# A helical minibinder against a RusA-like endonuclease

The target is a RusA-like Holliday junction resolvase from Alphaproteobacteria, possibly one domain of the full protein: MTSIHITVPGTPQGKGRARFGNGRTYTPAKTVAYEGLIALAAEQAMGACEKLEGPVFLTITATFDIPKSRAKKVAKTMVNGIAWHTAKPDGDNILKAVGDGLNGIVWKDDSQVAFSKCMKMYGEKPGLDILVEVLP

The starting binder has 86 residues: MEEIRAVREALEEALSSLRLEAYRRARGGIDEEEERELIKMRERARRVLRHAKEALEYLRMERKAGDEEPLEGAEEVFEEAERELQ

The predicted pose of the binder on its target:
């Protein structure tokens, strides 16, 4: 298999910052739970396939609902028929959540990701479309 | 709500796999290759249940009006699959 396509429903989330409390750091429960949803989608997409080895390309398309309060603004700022999302969560935090969610399922470690990109846009069906391609 | 349906669908597939495993073991005559296949099926189902539990916790935190019944339905399938895994 030379590529894996994973779809994750729901409003895209980024990895939350490590929280500090009572002299220790921990990952927020919401971040852990969202990574579980990513992991479940990855398990479904992988089926019985073995984890990918070697370098991979990772492409993420994060689609967000258009809030009613922003509908006119979003329409005015479209470029070539695409409404780009320029608010939180940041793309690098989405990449982190996906990387951690796919670890041990799609690949052994996200250090195998030689190239990655995250595109954020508005659309009617919120979710992540994740494409993992095996490099020759 | 689409998220909840996706989780439930994955759980139903896992439950079906666990029931198939149980049927094949009850039939008997399992050779070494079939035994390895069944072990892989069970381990995959175990991983699916682990991830589904985390996903359901997230979805319950993010629930909207109308999500309670679908969430209860998905949680019931999870419990049924958990019993099959035991």
């Amino acid at each position: 298999m030379t590529s894996i396509h994973i779809t994750v429903p729901g409003t895209p989330q980024g990895k939350g910052r490590a929280r500090f409390g009572n002299g220790r750091t921990y990952t927020p429960a919401k971040t852990v739970a969202y990574e579980g949803l990513i992991a479940l989608a990855a398990e479904q997409a992988m089926g019985a396939c073995e984890k990918l080895e070697g370098p991979v390309f990772l492409t993420i398309t994060a689609t967000f609902d258009i809030p009613k309060s922003r509908a006119k603004k979003v329409a005015k700022t479209m470029v070539n028929g695409i409404a780009w999302h320029t608010a939180k969560p940041d793309g690098d935090n989405i990449l982190k959540a996906v990387g951690d969610g796919l670890n041990g399922i799609v690949w052994k470690d996200d250090s195998q990701v030689a190239f990655s990109k995250c595109m954020k846009m508005y659309g009617e069906k919120p979710g992540l479309d994740i494409l993992v391609e095996v490099l020759p | 709500m689409e998220e909840i349906r996706a989780v439930r669908e994955a759980l139903e597939e896992a439950l079906s796999s666990l029931r198939l495993e149980a049927y094949r073991r009850a039939r008997g005559g399992i050779d070494e290759e079939e035994e390895r296949e069944l072990i892989k099926m069970r381990e995959r189902a175990r991983r699916v249940l682990r991830h589904a539990k985390e996903a359901l916790e997230y979805l319950r935190m993010e629930r909207k009006a109308g999500d309670e019944e679908p969430l209860e339905g998905a949680e019931e399938v999870f419990e049924e699959a958990e019993r099959e895994l035991q």

The site centers on a target helix that presents Lys30, Ala33, Leu37, Ala39, Leu40, Glu43 and Gln44, with the target's Pro9, Gly10, Gly47 and Ile105 around it. Two binder helices cover this surface. Helix 1 runs from the target's Pro9 past Leu40 to Gln44, while helix 2 follows the target helix from Gly47 back to Lys30.

All structures here are modelled, and every verdict on binding comes from a predicted score, not a measurement. Each mutant is made from the best design so far and compared with it. Mutations always refer to the binder.

## The beginning of helix 1

A6N ranks about the same as the starting design. The binder's Ala6 only grazes the target's Pro9, and the longer asparagine rests against its ring. A polar amide may gain little from that nonpolar surface, and alanine stays.

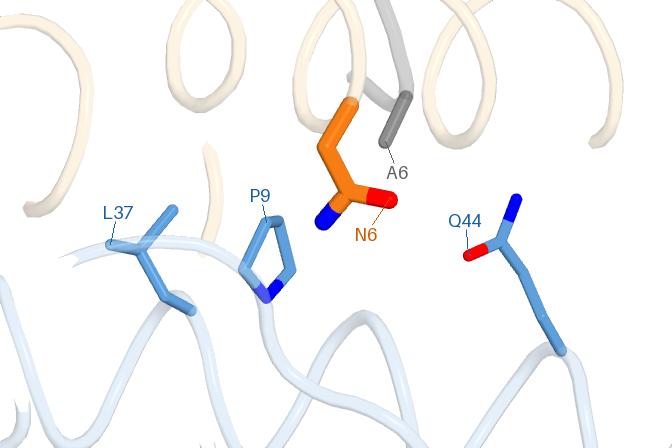
A6N near the target's Pro9, Leu37 and Gln44, with the old side chain in gray, the new one in orange and target residues in blue. Throughout, dashed lines are the polar contacts of just the one model drawn; the text follows the consensus of the predictions, so the two can differ.

E3M comes out level in the prediction. The binder's Glu3 lies against the target's Pro9 and Gly10, and methionine keeps those contacts while also reaching the target's Leu37. The negative charge thus seems dispensable, but the added hydrophobic contact brings no clear benefit. Glutamate is retained.

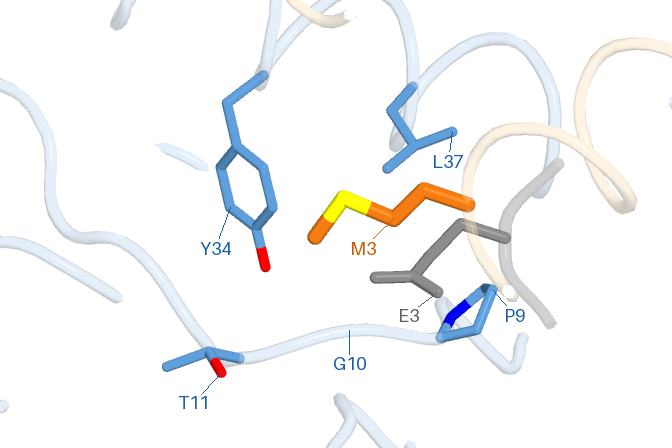
E3M beside the target's Pro9, Gly10, Tyr34 and Leu37.

## Along the target helix

E9S/V48L comes out ahead in the prediction. In helix 1, Glu9 has no consistent partner, while its serine replacement brushes the target's Gln44. In helix 2, Val48 touches the target's Leu40, and the longer leucine extends to the target's Glu43 as well. Leucine may fill this space better, and it generally suits a helix better than valine, though this mutant cannot separate the two changes. Both are carried forward.

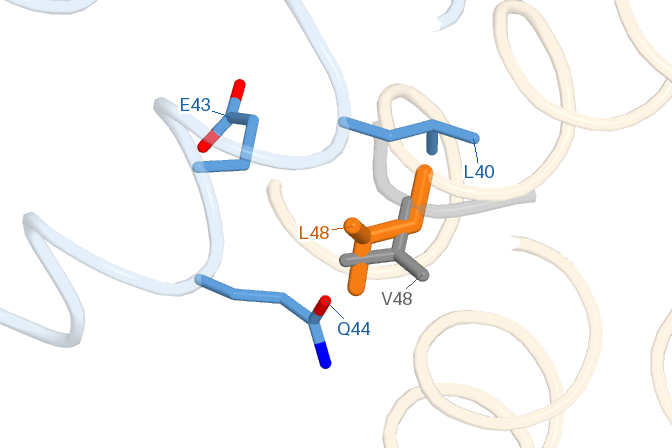
V48L facing the target's Leu40, Glu43 and Gln44.

E2Y/R47H/A55F ranks far worse, and the model cannot place the binder with confidence. The mutations remove the salt bridges from binder Glu2 to target Lys125 and from binder Arg47 to target Glu43. They also put a large ring where the binder's Ala55 sits against the target's Leu37. Lost charge pairing or crowding could be responsible, and all three are dropped.

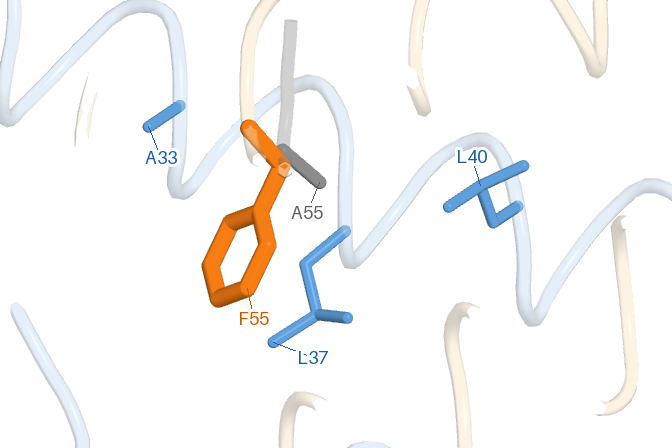
A55F near the target's Ala33, Leu37 and Leu40.

E2P/H51Y/E54I is predicted to boost binding. The binder's His51 lies over the target's Gly36, Ala39 and Leu40 in the preceding design, whereas tyrosine spans Ala39, Leu40, Glu43 and Ile105, a largely nonpolar patch suited to a broad ring. Binder Ile54 meets the target's Val32 as glutamate did, but with a hydrophobic side chain.

At the binder's N-terminus, where a helix can accommodate proline, Pro2 gives up the salt bridge to target Lys125 and lightly touches target Pro9, which binder Glu3 now leaves. That bridge is evidently not essential. The three mutations share the credit and enter the best design so far.

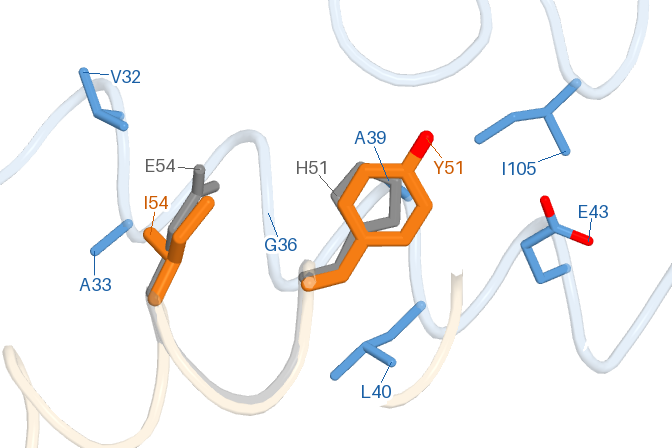
H51Y and E54I along the target's Val32, Gly36, Ala39, Leu40, Glu43 and Ile105.

## Around the target's Glu43

R44E is computed to be strongly unfavorable, leaving no reliable binding pose. The binder's Arg44, in helix 2, forms a salt bridge with the target's Glu43, hydrogen bonds to the backbone of Glu43 and Gly47, and rests on Gly47. Backbone carbonyls at the end of a helix are natural partners for arginine. Glutamate cannot donate those bonds and probably repels the target's Glu43, so arginine stays.

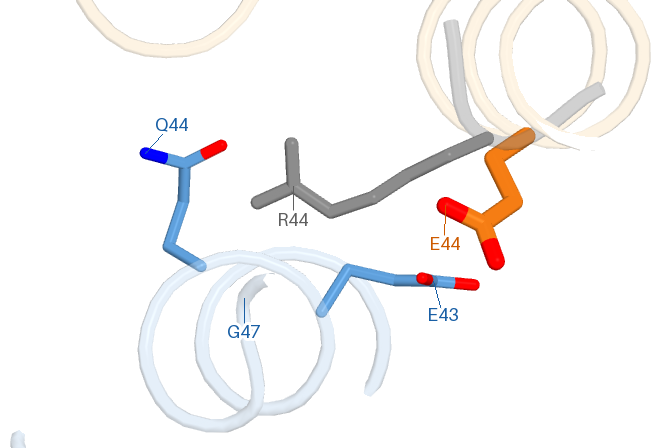
R44E near the target's Glu43, Gln44 and Gly47.

E13K/R47P/Y51M falls far behind in the prediction, again without a trustworthy pose. Each mutation replaces a contacting binder residue: Glu13 hydrogen bonds to target Gln44, Arg47 pairs with target Glu43, and Tyr51 covers the patch from target Ala39 to Ile105. A proline within helix 2 is also likely to distort it. The causes cannot be separated, and none of the changes is kept.

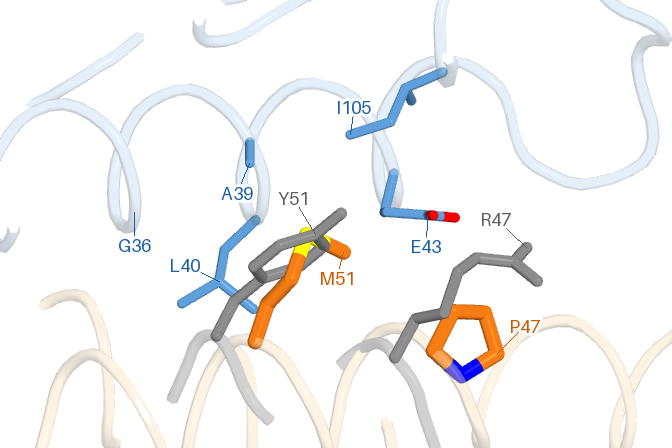
Y51M and R47P opposite the target's Ala39, Leu40, Glu43 and Ile105.

Y51M alone is markedly inferior by the score. Methionine still touches the target's Ala39, Leu40 and Glu43, but falls short of Ile105. Elsewhere, binder Tyr58 loses target Ala29 and binder Glu3 regains target Pro9. Hydrophobicity alone appears insufficient at position 51, where the reach and flat, rigid face of tyrosine probably matter. Tyrosine remains.

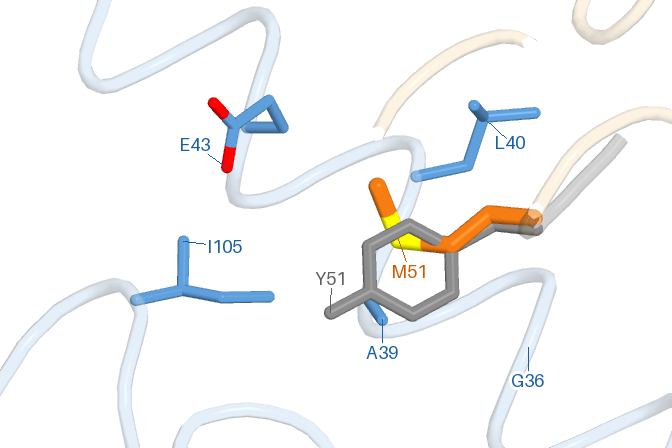
Y51M with the target's Gly36, Ala39, Leu40, Glu43 and Ile105.

## The contact face of helix 1

S9D/A10E/K40R ranks much worse, and its placement on the target is uncertain. The binder's small Ala10 fits against the target's Leu40 and Gln44, with binder Ser9 just touching Gln44. Two acids here could crowd the interface and bury charge beside a leucine. The third change affects binder Lys40, which pairs with target Glu50, although arginine preserves its charge. The mutant is discarded.

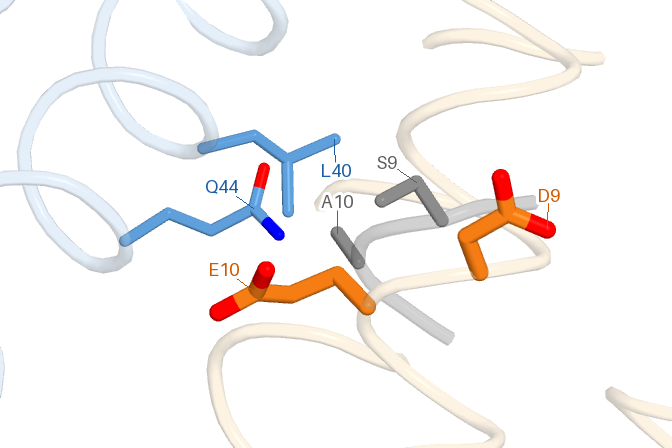
A10E and S9D, laid onto the earlier design's pose, beside the target's Leu40 and Gln44.

E3L/A10V is predicted to diminish binding sharply, and it too yields no convincing pose. Before the change, binder Glu3 touches target Gly10 and Leu37, and binder Ala10 touches target Leu40 and Gln44. Since methionine was tolerated at position 3, one suspicion is that branched valine is too bulky at position 10. Leucine is shaped differently from methionine, however, and could also be at fault. Neither is adopted.

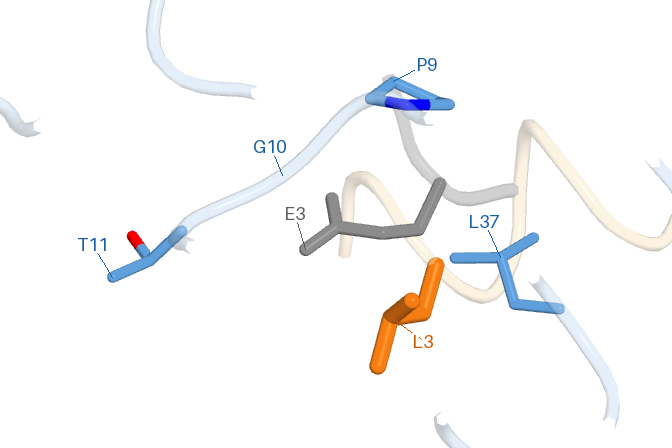
E3L near the target's Pro9, Gly10, Thr11 and Leu37.

## The far end of helix 2

L48I/I54F/Y58F comes out behind in the prediction. Binder Ile48 keeps target Glu43 but loses Leu40, while binder Phe54 touches target Val32 just as isoleucine did. At binder position 58, tyrosine lies on the target's Ala29, Lys30 and Ala33, and phenylalanine trades Ala29 for Gln13, Tyr34 and Leu37.

That wider contact accompanies losses elsewhere: binder Ala6 leaves target Pro9, binder Lys40 loses its bridge to target Glu50, and binder Arg44 loses its hydrogen bond to target Gly47. The binder may have shifted, gaining at one end at the expense of the other. The best design so far is unchanged.

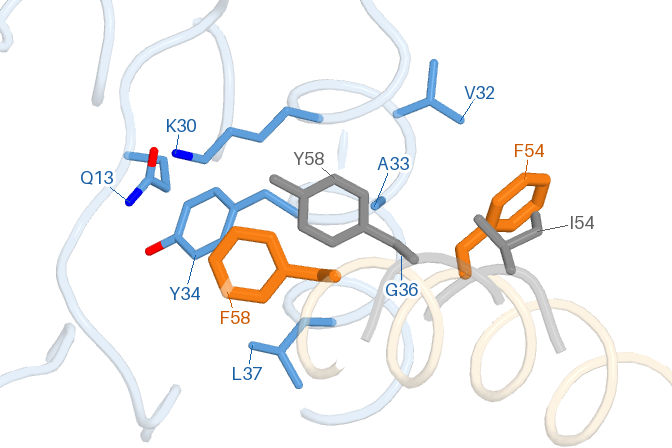
Y58F and I54F near the target's Gln13, Lys30, Val32, Ala33, Tyr34 and Leu37.

E62M is computed to be favorable. The binder's Glu62 has no lasting contact, whereas methionine lies against the target's Lys30. An acid might seem the obvious partner for lysine, but lysine also has a long hydrocarbon stem, which methionine probably exploits.

Other contacts adjust. The binder's Glu3, Leu48 and Ile54 gain the target's Pro9, Gln44 and Ala33, respectively. Meanwhile binder Glu3 leaves target Leu37, binder Ala10 leaves target Gln44, and the bridge from binder Lys40 to target Glu50 disappears. Met62 is carried forward.

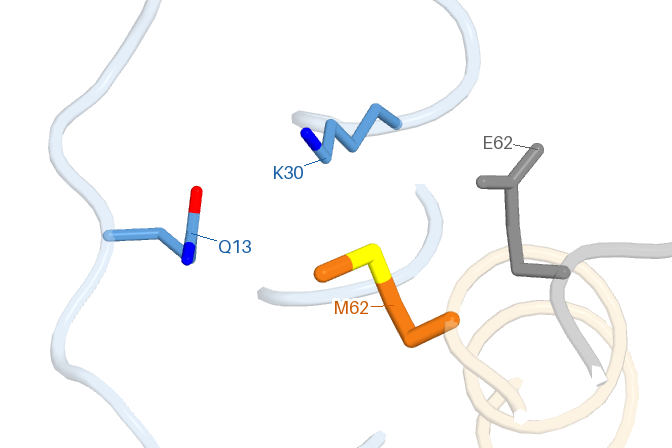
E62M beside the target's Gln13 and Lys30.

## The central patch and positions off the interface

I30L/E33A/Y51L ranks far worse. Binder positions 30, in a loop, and 33, early in helix 2, have no steady contact with the target before or after. Binder Leu51 covers the target's Ala39 and Leu40 but misses Glu43 and Ile105. Binder Leu48 also loses target Gln44, and binder Ile54 loses target Ala33 and Gly36.

New contacts, from binder Glu3 to target Leu37 and a hydrogen bond from binder Ser9 to target Gln44, do not compensate. The shorter side chain at 51 is the likeliest cause, given the methionine result, and the mutant is set aside.

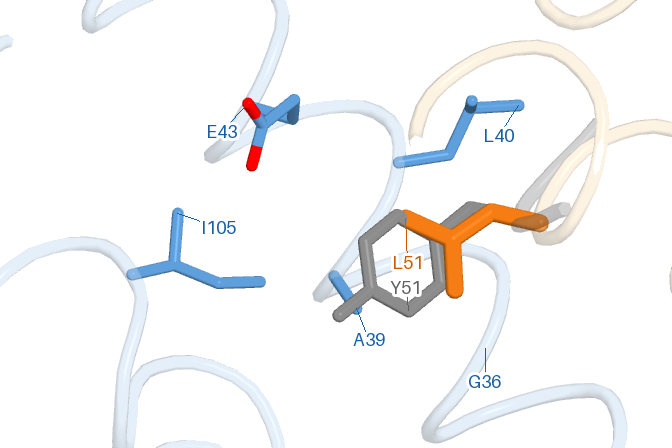
Y51L opposite the target's Gly36, Ala39, Leu40, Glu43 and Ile105.

A10G/L11I/Y51L is inferior by the score. Binder Leu51 again reaches only the target's Ala39 and Leu40. Binder Gly10 merely skims target Leu40 and Gln44, lacking the methyl group that rested on Leu40, and position 11 stays off the interface. The binder's Leu48, Ala52 and Ile54 lose contacts, although its Ser9 and Arg44 gain polar ones with target Gln44 and Glu43.

Thinner packing plausibly explains the decline, but the contacts do not show why it is milder than in the previous Y51L mutant. These mutations are dropped too.

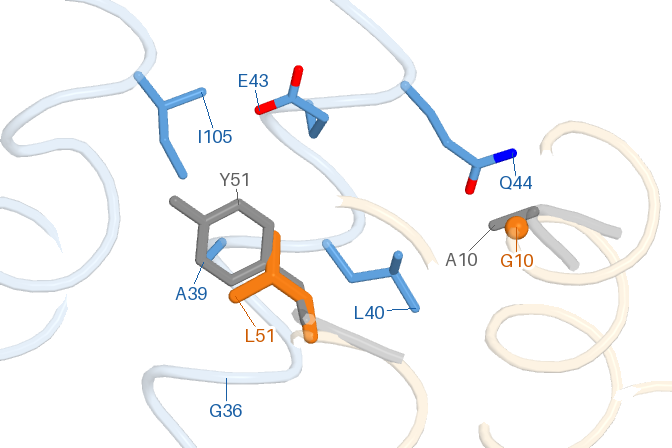
Y51L and A10G around the target's Ala39, Leu40, Glu43, Gln44 and Ile105.

L59V ranks better. Neither leucine nor valine at this helix 2 position makes steady contact with the target. However, the neighboring binder Tyr58 now rests on the target's Gln13 and hydrogen bonds to it, and binder Pro2 settles against target Pro9. The effect is presumably indirect, with the smaller side chain letting the helices sit a little differently. Val59 joins the best design so far.

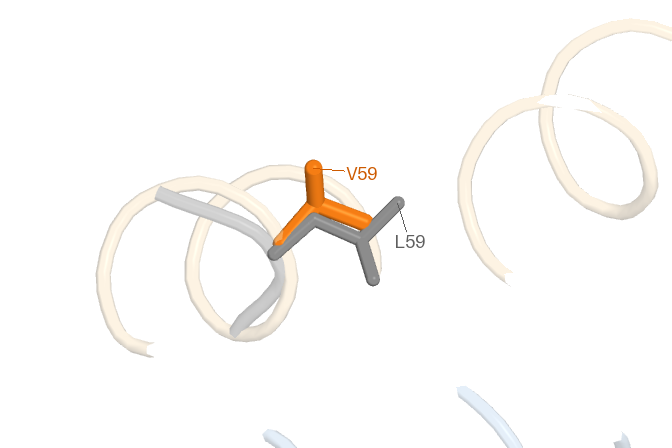
L59V, with no target residue close enough to be drawn.

## Near the target's Gln44 and Pro9

R44D is predicted to diminish binding greatly, and no dependable pose emerges. Like glutamate, aspartate removes the binder's salt bridge to target Glu43 and its hydrogen bonds to the backbone of Glu43 and Gly47. The agreement between the two acids suggests that this corner calls for a positive hydrogen-bond donor. Arg44 stays.

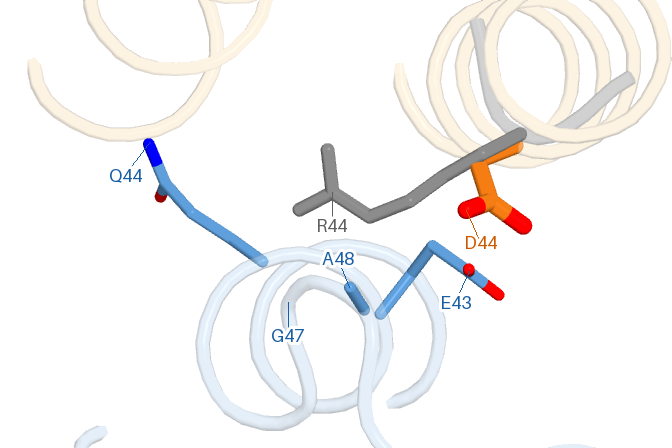
R44D, laid onto the earlier design's pose, near the target's Glu43, Gln44, Gly47 and Ala48.

L48V, a return to the starting residue, is computed to be unfavorable. In the best design so far, binder Leu48 reaches the target's Glu43 and Gln44. Valine touches only the target's Leu40, although binder Ala10 regains target Gln44. This single change shows that leucine contributes in its own right, probably through its longer reach, and it is retained.

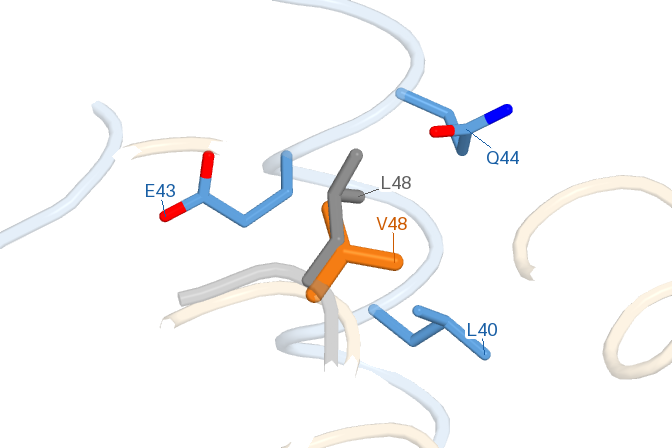
L48V facing the target's Leu40, Glu43 and Gln44.

E3K comes out far behind in the prediction. Binder Lys3 keeps the target's Pro9 and Gly10 and adds Leu37, just as methionine did without penalty, so the contacts do not explain the result. The positive charge may be unwelcome near the target's Lys125, or at the start of a helix, where acids are generally preferred. Glu3 remains.

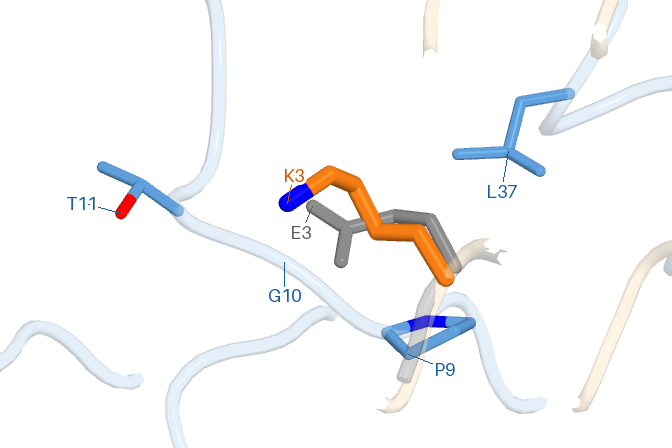
E3K beside the target's Pro9, Gly10, Thr11 and Leu37.

S9T is about equal by the score. The binder's Ser9 now hydrogen bonds to the target's Gln44, whereas threonine makes only a glancing contact. Binder Leu48 loses target Gln44 as binder Ala10 gains it, and binder Glu3 picks up target Leu37. The hydrogen bond appears to be of limited importance, and with no clear gain, serine stays.

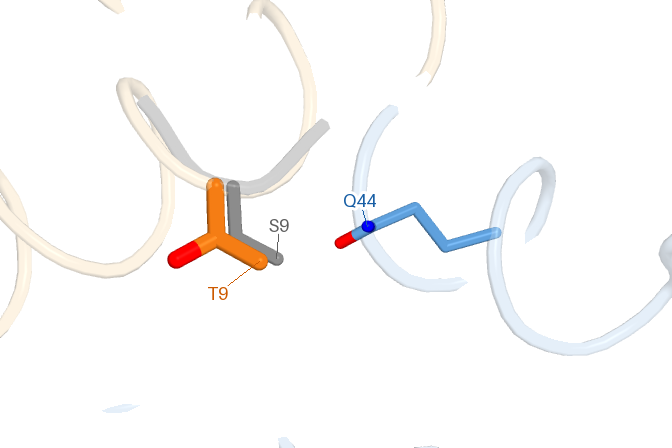
S9T beside the target's Gln44.

## The whole interface

The best design overall carries E2P/E9S/V48L/H51Y/E54I/L59V/E62M. It ranks far better than the starting design, and its interface is predicted with confidence.

Its sequence is: MPEIRAVRSALEEALSSLRLEAYRRARGGIDEEEERELIKMRERARRLLRYAKIALEYVRMMRKAGDEEPLEGAEEVFEEAERELQ

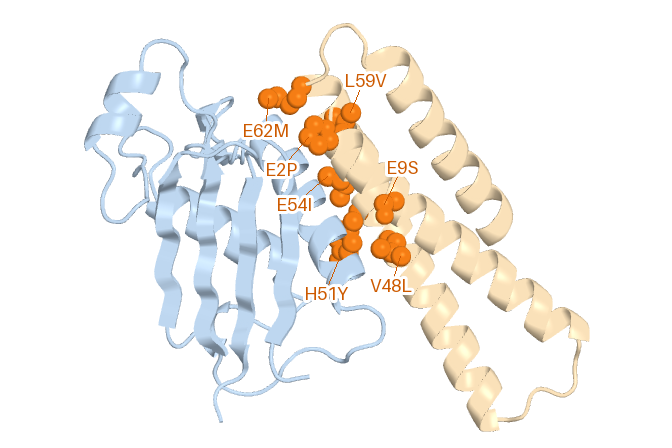
The final complex, with the target in pale blue, the binder in pale orange and the side chains that differ from the start as orange spheres.

The predictions favor a largely hydrophobic strip along the target helix, anchored by polar contacts at its ends. At the center, binder position 51 wants a large aromatic side chain such as tyrosine, reaching across target Ala39 and Leu40 to Glu43 and Ile105. Position 48 prefers leucine to valine. Binder Val7, Ala10 and Ala52 surround target Leu40, while Ile54 and Ala55 cover target Ala33, Gly36 and Leu37. Keeping alanine at 10 and 55 looks prudent, although replacements were tried only in combination.

At one end, the predictions favor arginine at binder position 44 for target Glu43 and the nearby backbone. Binder Arg47 adds a salt bridge to Glu43, and binder Glu13 hydrogen bonds to target Gln44, though neither was tested alone. At the other end, binder Tyr58 hydrogen bonds to target Gln13, and Met61 and Met62 lie against target Lys30. Methionine is preferred to glutamate at 62, and valine to leucine at 59, just off the interface.

Binder positions 6 and 9 tolerate modest changes. The predictions argue against acids at 44, methionine and probably leucine at 51, and lysine at 3. Extra contacts do not by themselves ensure a better prediction, because the shape and charge of each side chain must also suit the surface it covers.